# Shaping a nanobody against a Nocardia ANTAR domain protein

Target, an ANTAR domain-containing protein from Nocardia (possibly one domain of it): MSHRFLHRQVPDLVESRASIEQAKGVLIRIYGISADQAFKVLVWLSQESNTRVRDLAEQLMAELPRLPVAQDTTVAAFDHILLTLHERIPH

Starting nanobody, a VHH of 126 residues: QVQLVESGGGLVQAGGSLRLSCAASGNVSRINIAGWYRQTPGSQRELVATIALMGGSSAGNTNYVDSVKGRFTISGDNAKNTVYLQMSSLKPEDTAVYYCNLLVQDRYTGDLGTYWGQGTQVTVSS

In silico complex, binder last:
Amino acid sequence: MSHRFLHRQVPDLVESRASIEQAKGVLIRIYGISADQAFKVLVWLSQESNTRVRDLAEQLMAELPRLPVAQDTTVAAFDHILLTLHERIPH
Amino acid sequence: QVQLVESGGGLVQAGGSLRLSCAASGNVSRINIAGWYRQTPGSQRELVATIALMGGSSAGNTNYVDSVKGRFTISGDNAKNTVYLQMSSLKPEDTAVYYCNLLVQDRYTGDLGTYWGQGTQVTVSS
Repeated sequence: MSHRFLHRQVPDLVESRASIEQAKGVLIRIYGISADQAFKVLVWLSQESNTRVRDLAEQLMAELPRLPVAQDTTVAAFDHILLTLHERIPH
Repeated sequence: QVQLVESGGGLVQAGGSLRLSCAASGNVSRINIAGWYRQTPGSQRELVATIALMGGSSAGNTNYVDSVKGRFTISGDNAKNTVYLQMSSLKPEDTAVYYCNLLVQDRYTGDLGTYWGQGTQVTVSS
């Protein structure tokens, strides 16, 4: 009983937090704002639409595949950053 | 500290036009998102229009309640830290107190805060 209950709760909580953090990441990249600012944008939208932040975040992530994709030059720059991240960590 | 000043309300005949302004002053770096709302006595405050200013001006950066589409236009000017509601083809049912609500970036801290205006009366006579 308790193992089954804990397993259900853990996946749901992780999925809920993951969507909010994913949505913040999108806002950070698109608008060049901080993580705290991104969250406050979601909170504003939540309050104005009387909709939970989680639900807005989930919908934002669902809408992303329908938006225009990034430019090729932007993707190429990120490839280089990704391959060299380990060299960019400050000592 | 941020303060909002709403202006541009008043009495106008049906079919007329008004332009509401909502100016943010104080430690304001920019307005990120804004909304105009209206309220009649005994009713809940109603969303009228919203604008996202973080991405600049573009098609799709605004949203309107159906009853005002084609008649009202929301816009923003971050050089003046001001949001506007241009109201045209006004009807008696547009009579209400209009409020702005702004998500404002603080100039000093960079933090975003939510601020409401005091309200401005719009009265449309037949």

Residues are numbered sequentially along each chain, without an antibody numbering scheme. The site on the target was mostly helical, comprising Y31, D36, Q37, K40, V41, W44, L45 and E48, plus I33 in a loop. At the start, the nanobody's I33, T50, N101 and L103 packed against target W44. Its M54 lay on target Y31 and V41, L103 also reached V41, L112 rested on Q37 and K40, and the backbone of G110 hydrogen-bonded to Q37.

All structures and outcomes here were computed, and none was confirmed by experiment. Each variant was built on the running best and compared with it, and all mutations were in the nanobody.

## 1. Y108S

With Y108S in CDR3, predicted binding was essentially unchanged. Neither tyrosine nor serine made a lasting contact with the target, which probably explains why the ring could be spared. Framework residue Y37 gained packing against target E48, without evident benefit. The starting design remained the running best.

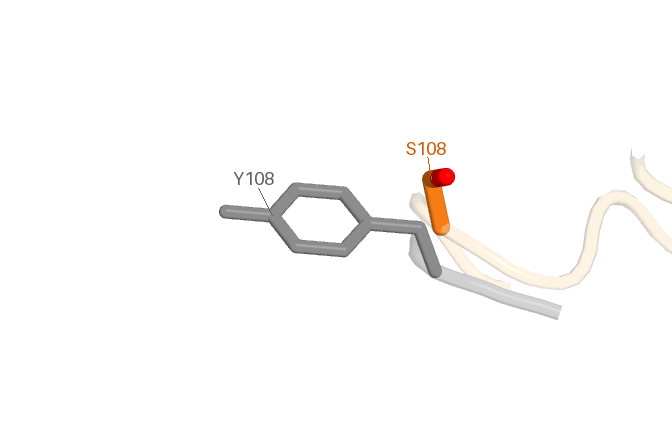
Y108S, with no target residue near enough to draw; close-ups show the old side chain in gray, the new in orange and target residues in blue. Here and below, any dashes link polar atoms that lie close in one sampled model; the text counts only contacts that most of the models share.

## 2. A34G and M54I

Combining A34G in CDR1 with M54I in CDR2 was predicted to impair binding severely. A34 had only grazed target W44, while M54 had packed on Y31 and V41. The variant could not be placed reliably on the target and was dropped. Glycine loosens a backbone and isoleucine is stiffer than methionine, but neither mutation could be blamed individually.

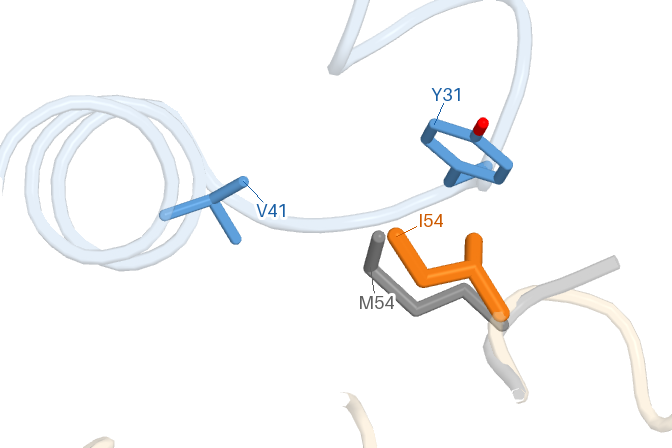
M54I beside target Y31 and V41, overlaid on the earlier design's pose.

## 3. L112Q

The CDR3 mutation L112Q was predicted to diminish binding sharply. Leucine had packed against target Q37 and K40, and with glutamine no dependable complex emerged. Although those target residues have polar tips, their carbon stems offer a greasy surface, which an amide may cover poorly. Leucine stayed.

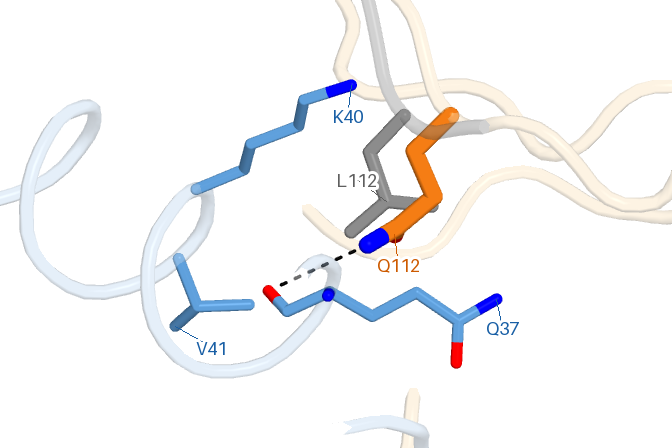
L112Q with target Q37, K40 and V41.

## 4. L103A

Predicted binding was greatly reduced by L103A, also in CDR3. L103 had packed on both V41 and W44 of the target, and the alanine variant had no well-defined binding position. Trimming the side chain to a methyl group probably left a gap in this hydrophobic contact, and the mutation was discarded.

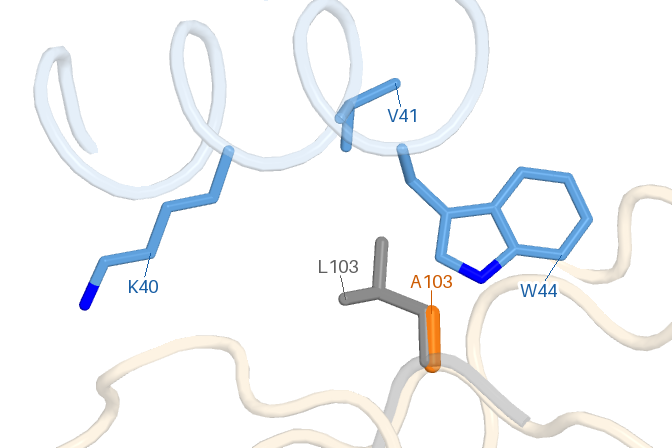
L103A near target K40, V41 and W44, overlaid on the earlier design's pose.

## 5. A34G and A52N

A34G together with A52N in CDR2 was predicted to impair binding heavily. A34 had brushed target W44 and A52 had made no stable contact, yet the variant's placement became uncertain. Such sparse contacts did not explain the loss. The pair was not kept.

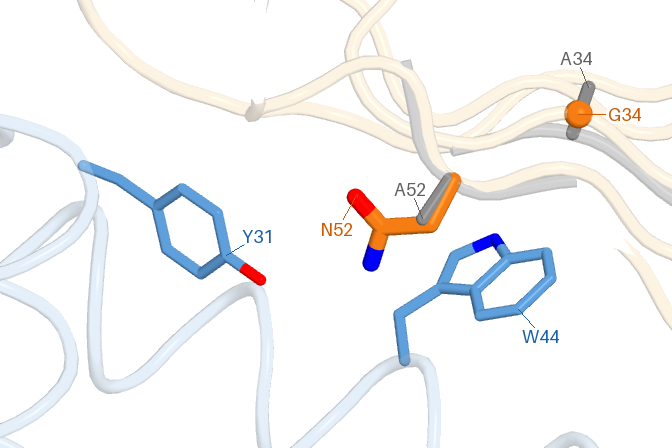
A52N and A34G with target Y31 and W44, overlaid on the earlier design's pose.

## 6. N101F and L103E

For the CDR3 pair N101F and L103E, predicted binding was strongly reduced. Both original residues had packed on target W44, and L103 on V41 too, but no reliable arrangement was found after the change. Burying a charged glutamate is costly, and phenylalanine may have crowded the tryptophan. Either could have been responsible, and both were set aside.

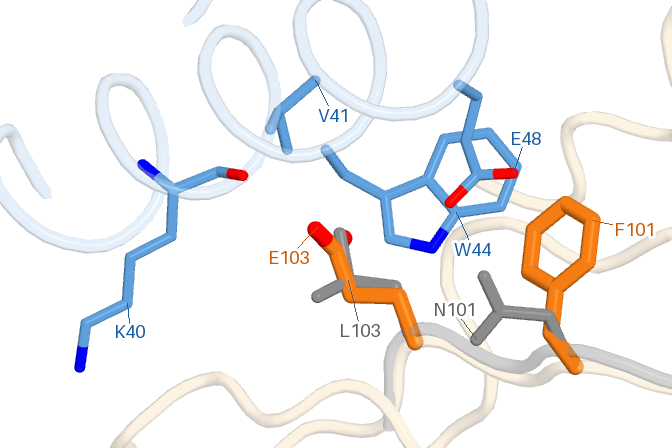
L103E and N101F near target K40, V41, W44 and E48, overlaid on the earlier design's pose.

## 7. A34L and L112S

A34L in CDR1 and L112S in CDR3 were together predicted to diminish binding markedly. The pair enlarged a residue at the edge of target W44 and shrank the one covering Q37 and K40, leaving no convincing complex. Serine's small polar side chain was a plausible cause, given the glutamine result, though A34L may have contributed. The starting design still stood.

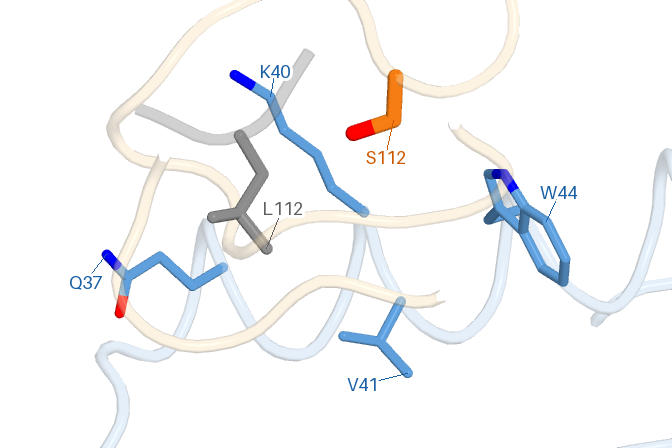
L112S near target Q37, K40, V41 and W44, overlaid on the earlier design's pose.

## 8. I33L

I33L in the nanobody's CDR1 was predicted to improve binding. Isoleucine had packed on target W44, and leucine kept that contact while also reaching L45. The two side chains have the same atoms, but leucine branches one carbon farther from the backbone, which apparently suited this hydrophobic stretch of helix. The variant became the running best.

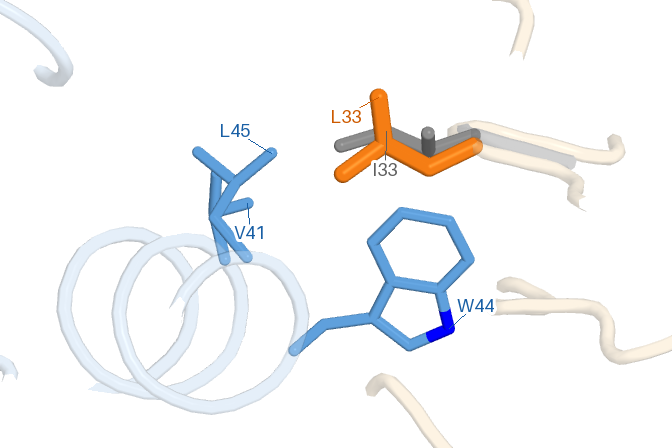
I33L with target V41, W44 and L45.

## 9. N32F and A34G

Adding N32F and A34G in CDR1 was predicted to boost binding. N32 had made no persistent contact, whereas phenylalanine packed on target I33, Q37 and V41. Glycine, like alanine, only skimmed W44. Burial of the new ring was the likelier source of the gain, although the mutations were not separated. Both were carried forward, even though A34G had appeared in two unfavorable pairs.

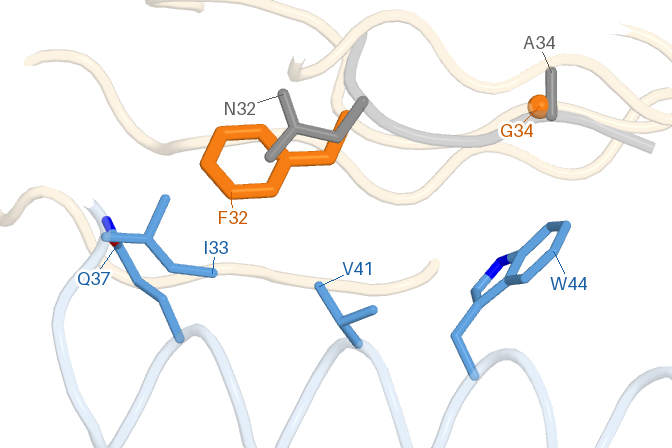
N32F and A34G with target I33, Q37, V41 and W44.

## 10. F32T and Q105H

Predicted binding was much reduced when F32T in CDR1 accompanied Q105H in CDR3. Threonine held none of phenylalanine's contacts with target I33, Q37 and V41, while position 105 remained at the fringe of Q37 with either residue. This pointed to the missing ring, without clearing the histidine. The running best was retained.

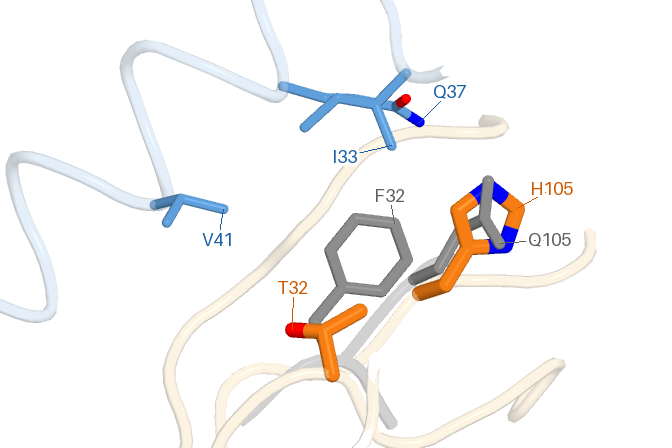
F32T and Q105H with target I33, Q37 and V41.

## 11. L102M and L112R

The CDR3 mutations L102M and L112R were predicted to impair binding badly. L102 had made only slight contact with target W44, L112 had covered Q37 and K40, and the variant's position on the target was unresolved. Arginine would put a positive charge beside K40 and give up leucine's compact shape, though the methionine's share was unknown. Neither was adopted.

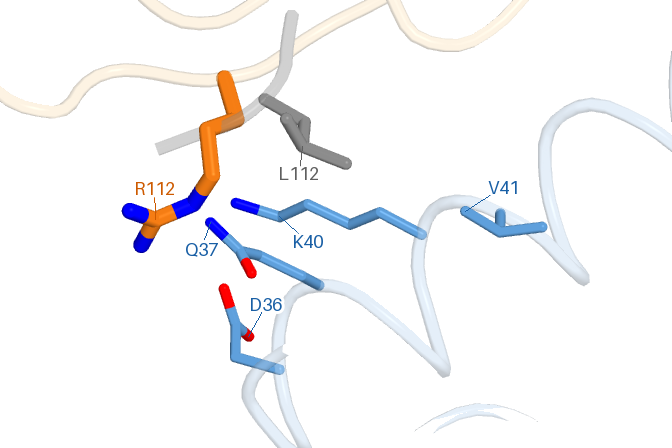
L112R near target D36, Q37, K40 and V41, overlaid on the earlier design's pose.

## 12. A52N and M54I

Together, A52N and M54I in CDR2 were predicted to improve binding. Asparagine formed a hydrogen bond to target Y31 where alanine had made no steady contact, and isoleucine preserved methionine's packing on Y31 and V41. The nanobody's F32 lost its packing on target Q37. The new bond may have outweighed that loss, but isoleucine's fit could also have helped. Both mutations entered the running best.

Each had fared poorly when paired with A34G in the starting design, yet all three now coexisted. Their effects seemed to depend on the surrounding sequence, which by now included F32 and L33.

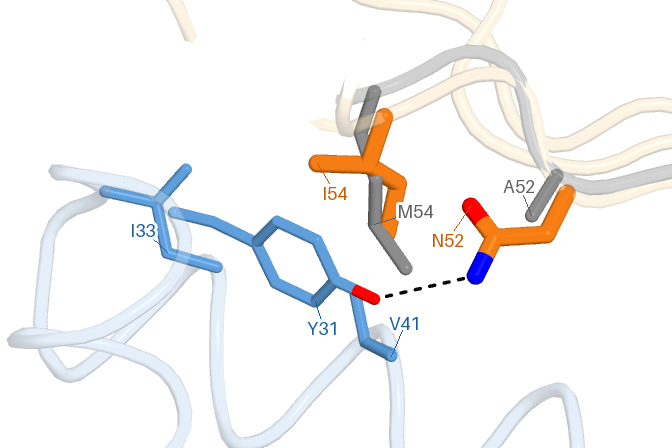
M54I and A52N with target Y31, I33 and V41.

## 13. F32I and G34Y

Changing CDR1 with F32I and G34Y was predicted to diminish binding drastically. F32 had rested on target I33 and G34 had lain just within reach of W44, but the variant found no clear seat. Isoleucine lacks the ring's reach, and tyrosine may have been too bulky for the space at 34. The pair was rejected.

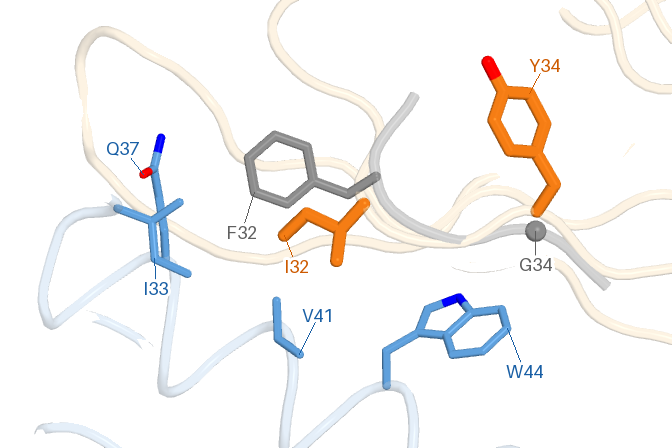
F32I and G34Y near target I33, Q37, V41 and W44, overlaid on the earlier design's pose.

## 14. F32W and G35F

With F32W and G35F in CDR1, predicted binding was again greatly reduced. Tryptophan replaced the ring on target I33, phenylalanine replaced a glycine at the margin of W44, and the modelled complex became unreliable. Two enlargements so close together may have overfilled the interface or distorted the loop. Neither was kept.

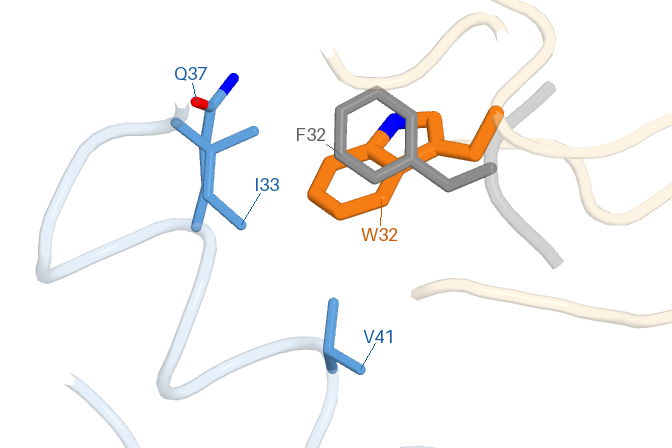
F32W with target I33, Q37 and V41.

## 15. L33D and G55L

L33D in CDR1 with G55L in CDR2 was predicted to impair binding severely. In the running best, L33 packed on target V41, W44 and L45, while G55 only skirted Y31. No trustworthy placement remained. A charged aspartate is a poor match for three hydrophobic neighbors, although losing the flexible glycine may also have mattered. The variant was discarded.

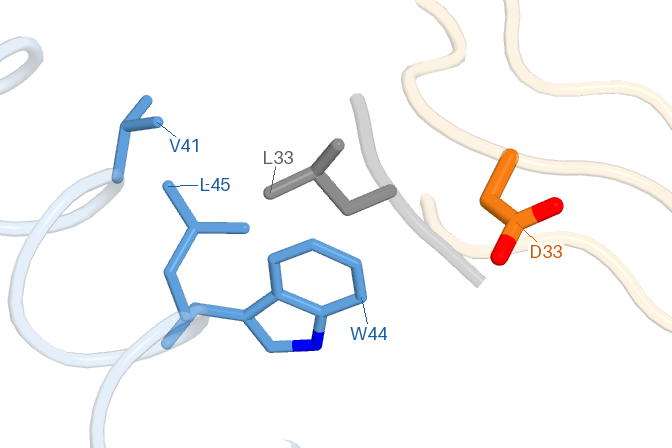
L33D with target V41, W44 and L45.

## 16. L112V

L112V in CDR3 was predicted to diminish binding substantially. Valine still packed on target Q37 and K40, so the identity of the contacts did not explain the drop. Being shorter and branched nearer the backbone, it may have covered them less fully. Hydrophobicity alone appeared insufficient, and leucine was retained.

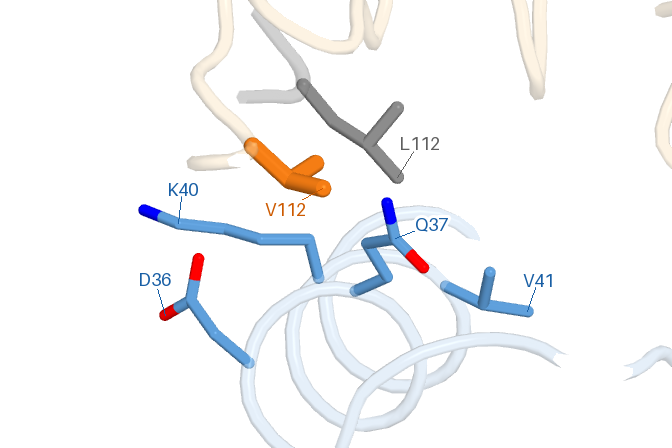
L112V with target D36, Q37, K40 and V41.

## 17. G35F and L103F

Predicted binding was sharply reduced by G35F in CDR1 combined with L103F in CDR3. F35 packed on target W44, which glycine had hardly reached, and F103 added K40 to leucine's contacts with V41 and W44. However, the nanobody's L33 lost target V41 and L45, and its Y37 lost the packing on E48 present in the running best. The rings seemed to gain contacts by displacing their neighbors, and the pair was dropped.

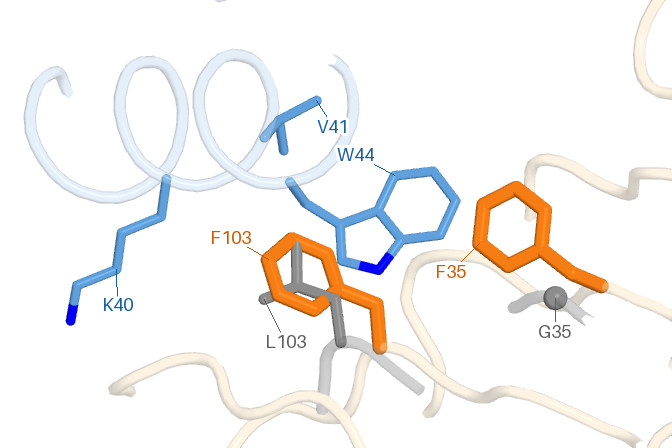
L103F and G35F with target K40, V41 and W44.

## 18. N52D and S57G

The CDR2 pair N52D and S57G was predicted to impair binding greatly. Aspartate kept the hydrogen bond to target Y31, and position 57 had no regular contact before or after, so the contacts offered no explanation. Partial burial of a charge or a floppier loop could have been the cause. The running best stayed.

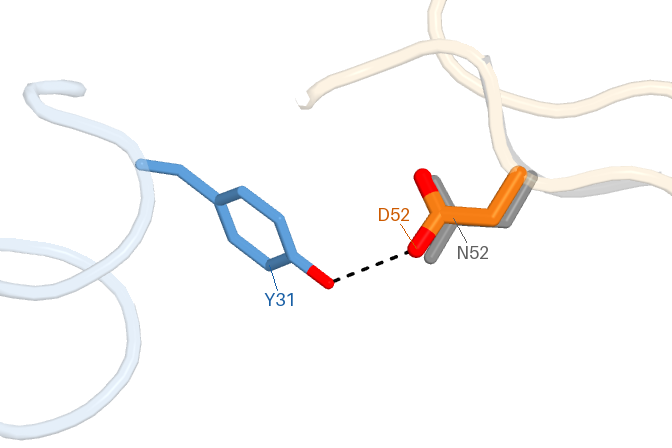
N52D with target Y31.

## 19. L112F

L112F in CDR3 was predicted to diminish binding steeply. Leucine's packing on target Q37 and K40 gave way to an ill-defined complex. As with valine, a hydrophobic replacement was not enough, suggesting a need for leucine's particular size and shape. The mutation was not kept.

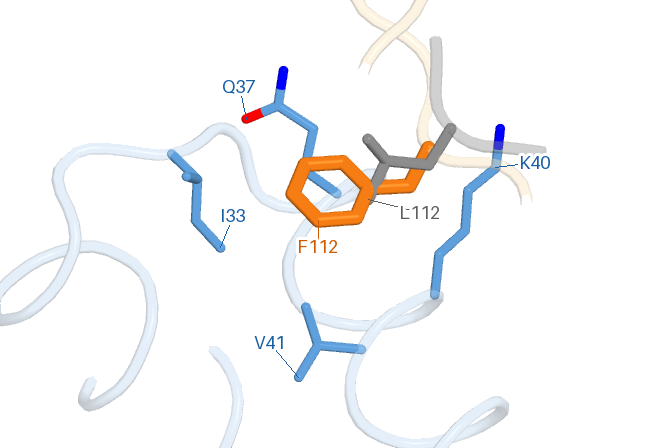
L112F with target I33, Q37, K40 and V41.

## The final design

The overall best was variant 12, carrying N32F, I33L, A34G, A52N and M54I. Its interface was modelled with confidence, and its predicted binding was greatly improved over the start.

Final sequence: QVQLVESGGGLVQAGGSLRLSCAASGNVSRIFLGGWYRQTPGSQRELVATINLIGGSSAGNTNYVDSVKGRFTISGDNAKNTVYLQMSSLKPEDTAVYYCNLLVQDRYTGDLGTYWGQGTQVTVSS

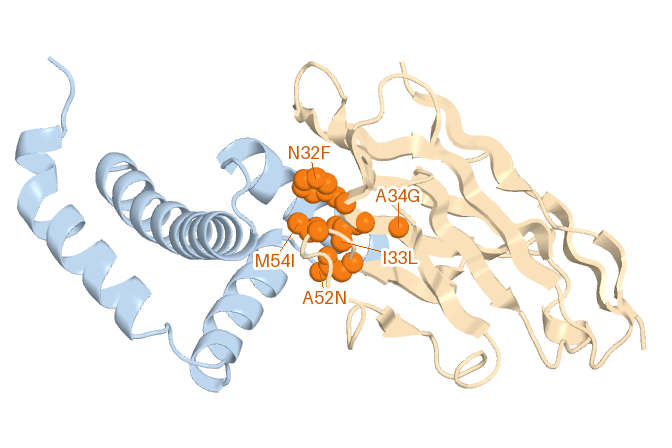
The whole final complex, with the target in pale blue, the nanobody in pale orange and side chains that differ from the start as orange spheres.

## What this target wants from a binder

The predictions favored close hydrophobic packing around target V41, W44 and L45. The nanobody supplied it through leucines at 33 and 103, with T50, N101 and T114 also lying against W44. Its L112 covered target Q37 and K40, and proved preferable to smaller, larger and polar replacements tested alone. The favored combinations also placed phenylalanine at 32 on target I33, and isoleucine at 54 on Y31 and V41.

Hydrogen bonds complemented this packing, joining the nanobody's N52 to target Y31, N101 to W44, Y37 to E48 and the G110 backbone to Q37. The nanobody's D111 sat near the like-charged target D36, a possible liability that was never tested.

The predictions argued against shrinking L103 or replacing L112. They also disfavored variants with charges at nanobody positions 33, 52 or 103, or bulky side chains at 34 or 35, though those mutations always came in pairs. Overall, they favored snug nonpolar side chains and neutral hydrogen-bonding partners, with small residues left beside W44.